# Shaping a minibinder against CutA

The target is the periplasmic divalent cation tolerance protein CutA from Sphingomonadaceae.

Target sequence: MSEKIALVYTLFGSTEEARRVAMILIEEKLIVCANHLAPVVSQYLWEGELVEDQEHPSLFKTSDSNVAATMARLKELHGYDTPAILSWLADRAEPAFDNWVKAQLQRT

Starting minibinder: NVASRFSRAELREILREFIRIRREAKRAAKAAGGPPWHAANFLPMFVRYAQEVYGLSEEDAYELFAVMKRRYLKMARERQ

A model of the two together, with the target as the first chain:
């Protein structure tokens, strides 16, 4: 059974932080690559008030088996006190990309 | 490993300052009308402390932050 690619999503307080964290995760072979998305407006309620923040989202690509280690490492590296860190599986991946991901993570 | 540069006593002091700075950053976030969980100034405040007190490079200060956060998270789980 082929292992699925996992996506890990979090948001940072700055693009500089996002790029620094991604570099560390890539160097440690926890992820294969990162997409740093355009800044977003995040909305949420705090003490009954609507709050808005600007945040810098990133998508990290890794294997399903690396997800737990990647999320734990993100929690350590992340500058937020309580960051949102989520993951999900890609149901399918284009075969050449899938092979490349596996090669990056399993050849140490 | 940045932690290996410090004595056990120094690491305890750094962790104490990590916790104090965390509280200060959360207070500042609340004072600005936002929730404390982002505490956007926490990381920059800790990096400044590490650079000013111990002369660390920016890269080493970031590494020390991650080391202290790991210790803090472990402590928090053990205390429940």
């Amino acid at each position: 059974m082929s292992e699925k690619i996992a996506l890990v999503y979090t948001l940072f307080g700055s693009t500089e932080e996002a790029r620094r964290v991604a570099m560390i995760l890539i160097e440690e072979k926890l992820i294969v690559c990162a997409n740093h998305l355009a800044p977003v407006v995040s909305q949420y309620l705090w003490e009954g008030e609507l709050v808005e923040d600007q945040e810098h989202p990133s998508l990290f690509k890794t294997s399903d088996s690396n997800v737990a280690a990647t999320m734990a490492r993100l929690k350590e590296l992340h500058g937020y006190d309580t960051p949102a860190i989520l993951s999900w599986l890609a149901d399918r991946a284009e075969p050449a990309f899938d092979n490349w991901v596996k090669a990056q993570l399993q050849r140490t | 490993n940045v932690a290996s540069r410090f004595s056990r006593a120094e690491l305890r002091e750094i962790l104490r300052e990590f916790i104090r700075i965390r509280r200060e950053a959360k207070r500042a976030a609340k004072a600005a009308g936002g929730p404390p969980w982002h505490a956007a100034n926490f990381l920059p405040m800790f990096v400044r402390y590490a650079q000013e007190v111990y002369g660390l490079s920016e890269e080493d200060a970031y590494e020390l932050f991650a080391v202290m956060k790991r210790r803090y998270l472990k402590m928090a789980r053990e205390r429940q």

Every structure and outcome here is a model's prediction, and none has been measured.

## The binder's loop and its neighbouring helices

Round 1 puts P36Y and W37Q in the binder's loop, and Y62E and A66Y in helix 3. The predicted effect on affinity is strongly detrimental. Originally, P36 and W37 rest against target W46, and W37 also meets target Y44 and pairs its backbone with target D81 and T82. Binder Y62 and A66 touch target R20 and L77, respectively. The variant cannot be placed reliably, leaving the cause open. The starting design remains the running best.

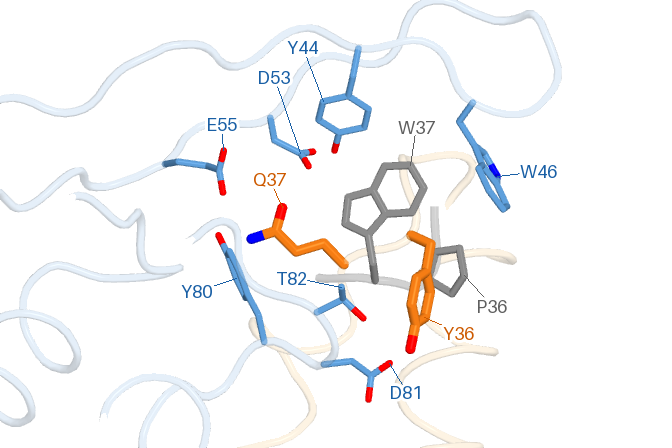
W37Q and P36Y overlaid on the earlier pose, with old side chains gray, new ones orange and target residues, including Y44, W46 and D81, blue. Dashes in these pictures mark polar contacts in a single prediction; the text follows the consensus of the predictions, so the two can differ.

In round 2, G34K in the loop and E58D in helix 3 strengthen predicted binding. Position 34 trades a backbone hydrogen bond to target W46 for a salt bridge with target D53, while the shorter D58 no longer sits by negatively charged target E16. Either change could help. Binder K30 also settles against target W46, and binder H38 loses its hydrogen bond to target D53. Both substitutions carry forward.

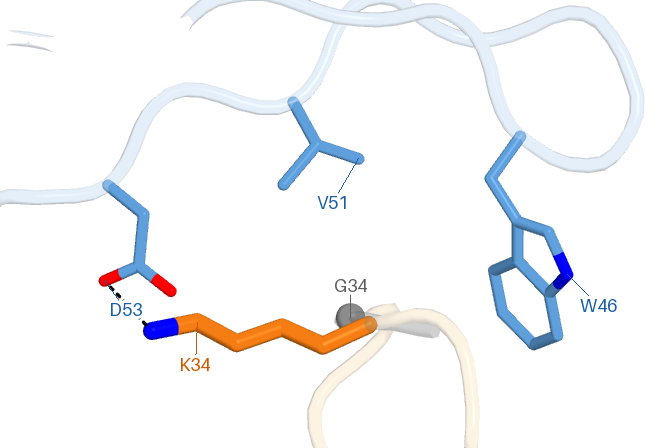
G34K beside target W46, V51 and D53.

If round 3's K26N, K30V, Y62W and R70K are introduced, the predicted verdict is a large impairment. In helix 1, N26 loses the salt bridge to target D81, and V30 lets go of target W46. In helix 3, W62 touches target E17 as well as R20, while K70 stays against target E76 without a salt bridge. The lost charge at 26 may matter, but no substitution is isolated, and none is kept.

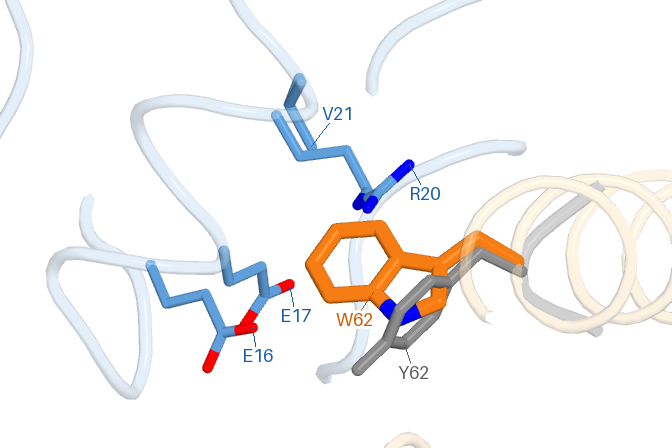
Y62W with target E16, E17, R20 and V21.

Round 4 combines K34Q, P36I, L43F and L73M, and the expected effect on affinity is severely detrimental. In the running best, loop residues K34 and P36 engage target D53 and W46, L43 in helix 2 lies against target E17 and G79, and L73 in helix 3 meets target K75. The variant has no trustworthy pose to compare and is dropped.

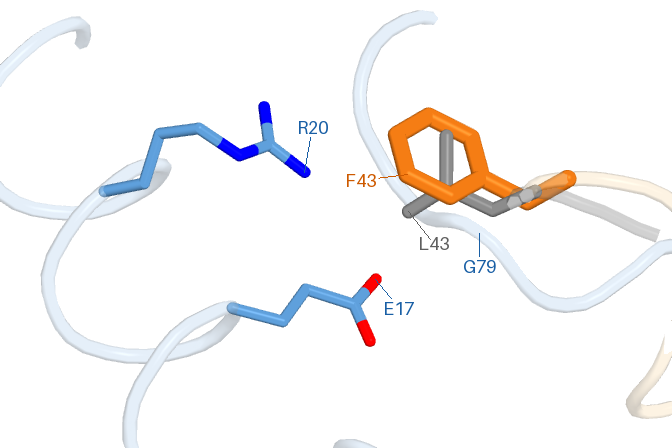
L43F near target E17, R20 and G79.

## Around the target's strands

Round 5 brings H38R and A40K to the loop, and E59M and R70V to helix 3. Together they strengthen modelled binding. R38 keeps histidine's contacts with target Y44 and Y80 and adds a salt bridge to target E55. Where alanine had no lasting contact, K40 touches target G13, pairs with target D53 and hydrogen-bonds to the backbone of target Q54.

Binder M59 newly covers target M23 and I24, while V70 still touches target E76 but gives up the salt bridge. Binder D58 gains one with target R20, though helix 1 loses some packing. Positive charges facing an acidic strand and methionine on a nonpolar patch are both plausible benefits. All four substitutions join the running best.

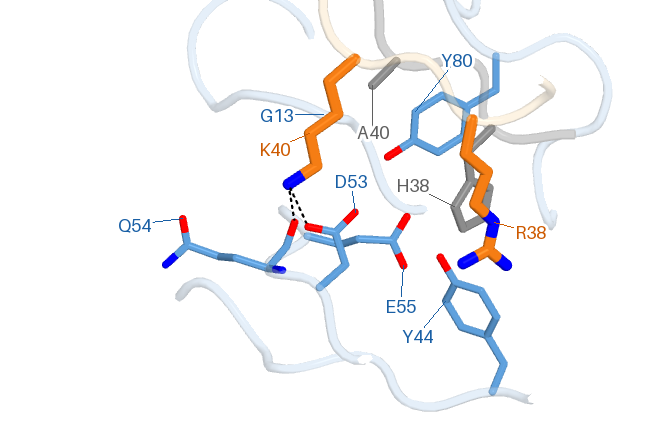
H38R and A40K with target G13, Y44, D53, Q54, E55 and Y80.

If the loop takes G33F and K34M, as in round 6, the computed verdict is a major impairment. G33 only grazes target W46 and V51, while K34 bonds to target D53 and the backbone of target E52. No dependable placement emerges for the variant. Methionine cannot form a salt bridge, and phenylalanine may restrict the loop, so either could be responsible. Neither is kept.

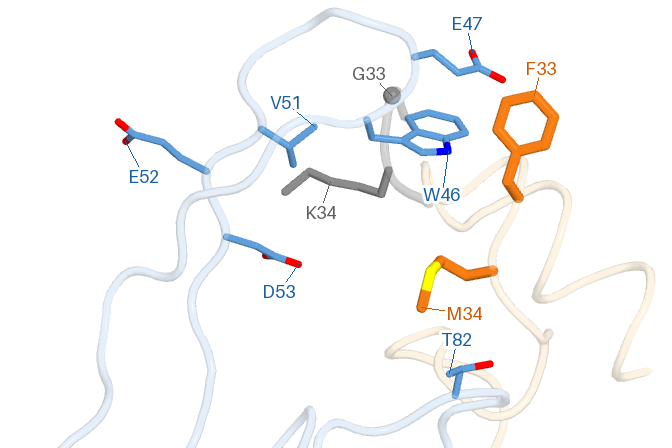
K34M and G33F overlaid on the earlier pose, near target W46, V51, E52 and D53.

Round 7 tries W37N and V70R, with essentially no effect on affinity expected. In the loop, N37 loses tryptophan's contact with target W46 but keeps the backbone hydrogen bond to target D81 and adds one to T82. R70 regains its salt bridge to target E76, at the price of sitting near positive target R73, and binder R38 loses its bridge to target E55. Gains and losses may cancel. The running best stands.

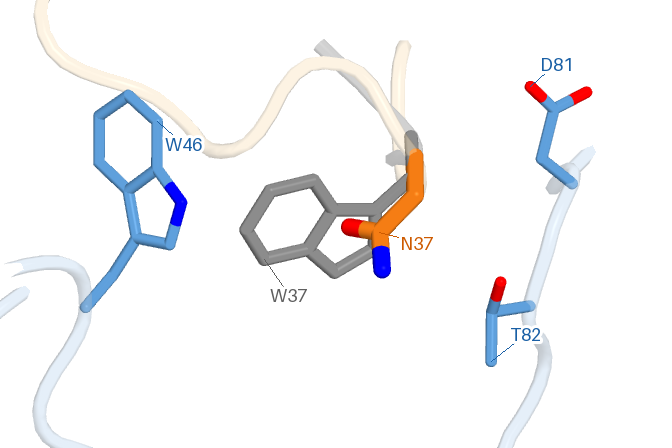
W37N beside target W46, D81 and T82.

## Across the binder's loop and helices

In round 8, P35G, L43Y, Y62W and A66R greatly weaken predicted binding. Loop residue G35 replaces proline's packing against target Y44 and W46 with a backbone hydrogen bond to Y44. Binder Y43 leaves target E17 and hydrogen-bonds to target R20, while W62 moves from that pair to target I24. R66 stays on target L77 but approaches target R73. A looser loop, added bulk and charge repulsion could all contribute, and the set is discarded.

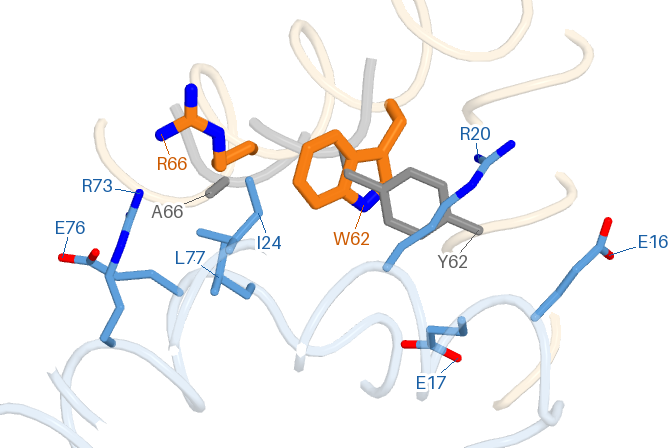
Y62W and A66R with target residues including E17, R20, I24, R73 and L77.

If P35S, R38A, M59E and Y62R go in for round 9, the modelled verdict is impairment. S35 preserves contact with target Y44 and W46, but A38 loses target Y44 and E55, keeping only Y80. On helix 3, E59 abandons target M23 and I24, R62 keeps target R20 but loses E17, and D58's salt bridge disappears. Several contacts gained in round 5 are thus undone, which may explain the decline. Nothing carries forward.

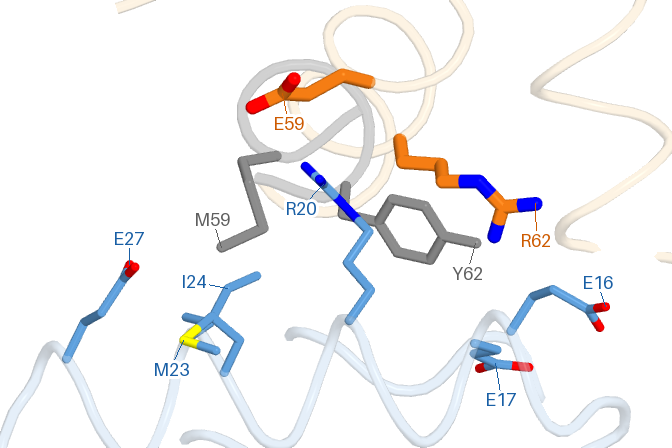
Y62R and M59E near target E17, R20, M23 and I24.

Round 10 makes R8E alone, and no appreciable effect on affinity is predicted. Neither side chain at this helix 1 position holds a contact with the target, which probably explains why reversing the charge matters so little. Binder F65 picks up target L77, but the running best keeps R8.

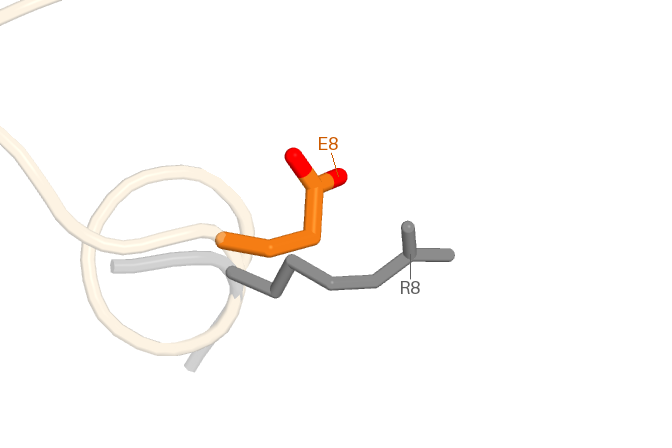
R8E, with no target residue close enough to be drawn.

Round 11's W37R and Y72L leave predicted binding about unchanged. R37 loses target W46 and touches target T82, while retaining the backbone bond to target D81. Position 72 in helix 3 has no lasting target contact either way, and binder E63 gains a salt bridge to target R73. As in round 7, the backbone at 37 may matter more than its ring. Neither substitution is adopted.

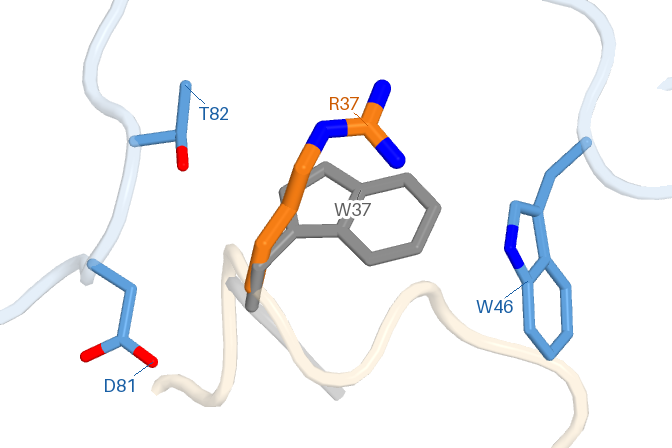
W37R beside target W46, D81 and T82.

If round 12's R22A, R38W, Y62W and K69W are introduced, the expected verdict is severe impairment. In the running best, R22 and R38 form salt bridges to target D81 and E55, and Y62 lies against target E17 and R20. K69 in helix 3 hydrogen-bonds to the backbone of target K75, H78 and Y80, an arrangement tryptophan is unlikely to reproduce. The variant's position is too uncertain to assign a cause, and it is set aside.

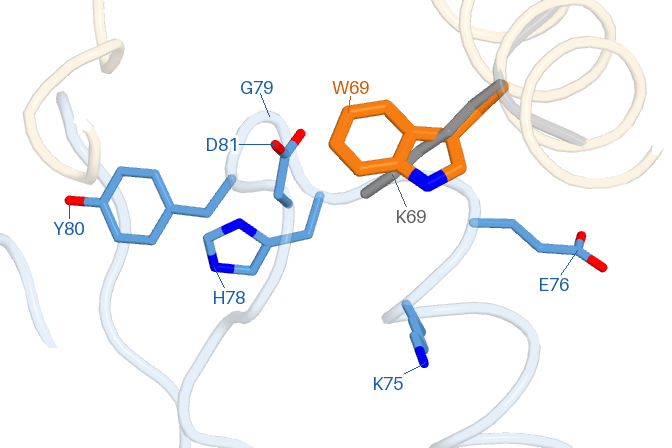
K69W overlaid on the earlier pose, near target K75, E76, H78 and Y80.

## Along the target's helices

Round 13 makes E63R in helix 3, and the predicted effect on affinity is beneficial. Glutamate touches target I24 but sits near another negative charge, target E28. Arginine keeps the I24 contact and forms a salt bridge with target E27. This lone substitution earns the credit, probably by turning repulsion into attraction, and it enters the running best.

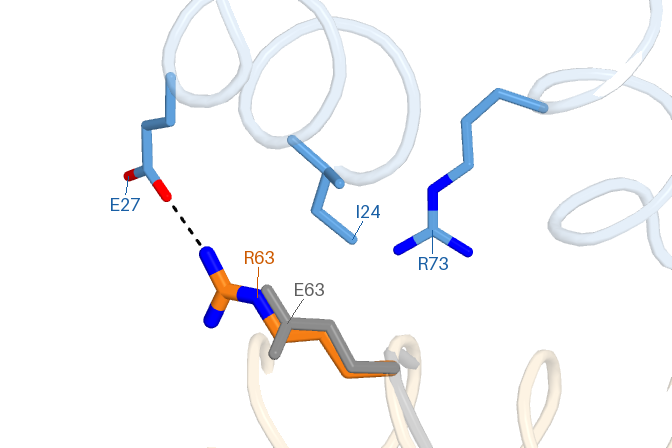
E63R with target I24, E27 and R73.

In round 14, L43Y weakens computed binding. This helix 2 tyrosine keeps leucine's contacts with target E17 and G79, adds target V21 and H78, and hydrogen-bonds to the backbone of target L77. However, binder Y62 loses target E17, and binder A66 loses target E76. The larger ring may make its contacts at the expense of helix 3's fit. Leucine stays.

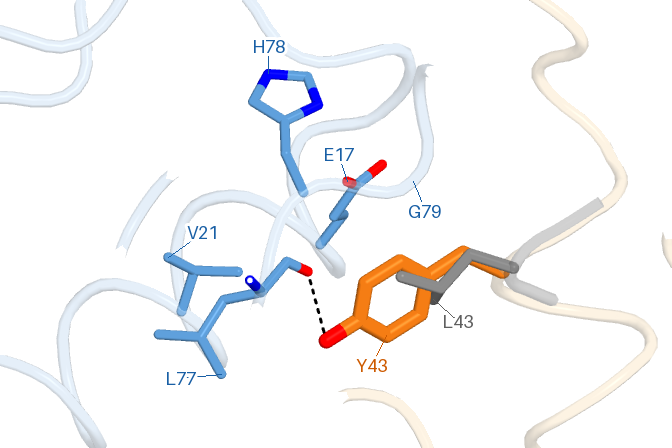
L43Y among target E17, V21, L77, H78 and G79.

If round 15's P36K, K40I, M59I and V70K are introduced, the predicted verdict is impairment. In the loop, K36 only brushes target W46, where proline sat against it, and I40 loses target G13, D53 and Q54. On helix 3, I59 keeps target M23 and I24 and adds R20, while K70 gains a salt bridge to target E76. Binder R38 picks up target D53, but the loop's losses seem to outweigh the gains. The running best is unchanged.

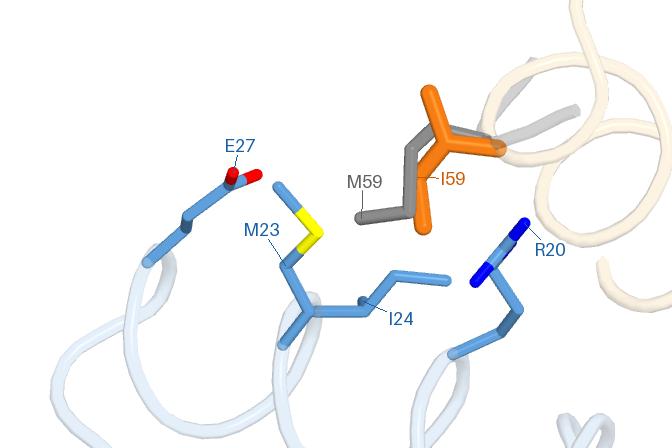
M59I near target R20, M23, I24 and E27.

Round 16 pairs K40V with Y62R, and the modelled effect on affinity is detrimental. V40 only skims target G13 and Y80, without lysine's bonds to the strand. R62 loses target E17 and remains against target R20, itself positive. Both losses echo earlier rounds, though neither is isolated, and neither substitution is kept.

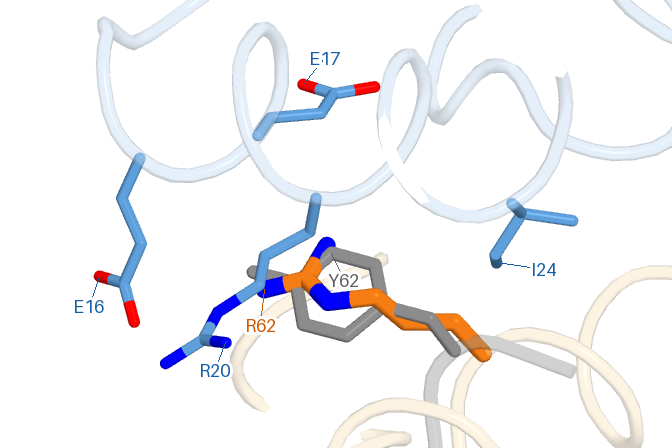
Y62R with target E16, E17, R20 and I24.

## What CutA wants from a binder

The overall best design comes from round 13 and is predicted to bind far better than the start, with a confidently modelled interface. It carries G34K, H38R, A40K, E58D, E59M, E63R and R70V.

Final sequence: NVASRFSRAELREILREFIRIRREAKRAAKAAGKPPWRAKNFLPMFVRYAQEVYGLSDMDAYRLFAVMKVRYLKMARERQ

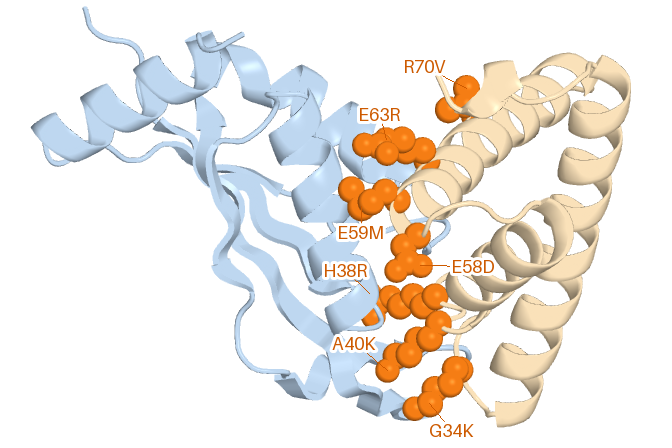
The final complex, with the target pale blue, the binder pale orange and side chains that differ from the start as orange spheres.

The predictions favor positive side chains facing the target's acidic residues: binder K34, R38 and K40 at target D53 and E55, and binder R63 at target E27. Of these, only R63 is tested alone. The best design also retains binder R22 and K26 at target D81, and binder K69 against the target's backbone.

For packing, they favor binder prolines 35 and 36 at the target's Y44 and W46 patch, a nonpolar residue at 59 over target M23 and I24, leucine at 43, tyrosine at 62 and a small residue at 66. Most of this evidence comes from grouped substitutions. Binder position 70 appears tolerant, as does 37 while its backbone still pairs with target D81.

The predictions argue against removing the loop's positive charges, placing an acid at binder position 59 or 63, or adding bulk at 43, 62 or 66, even when the larger side chain makes new contacts.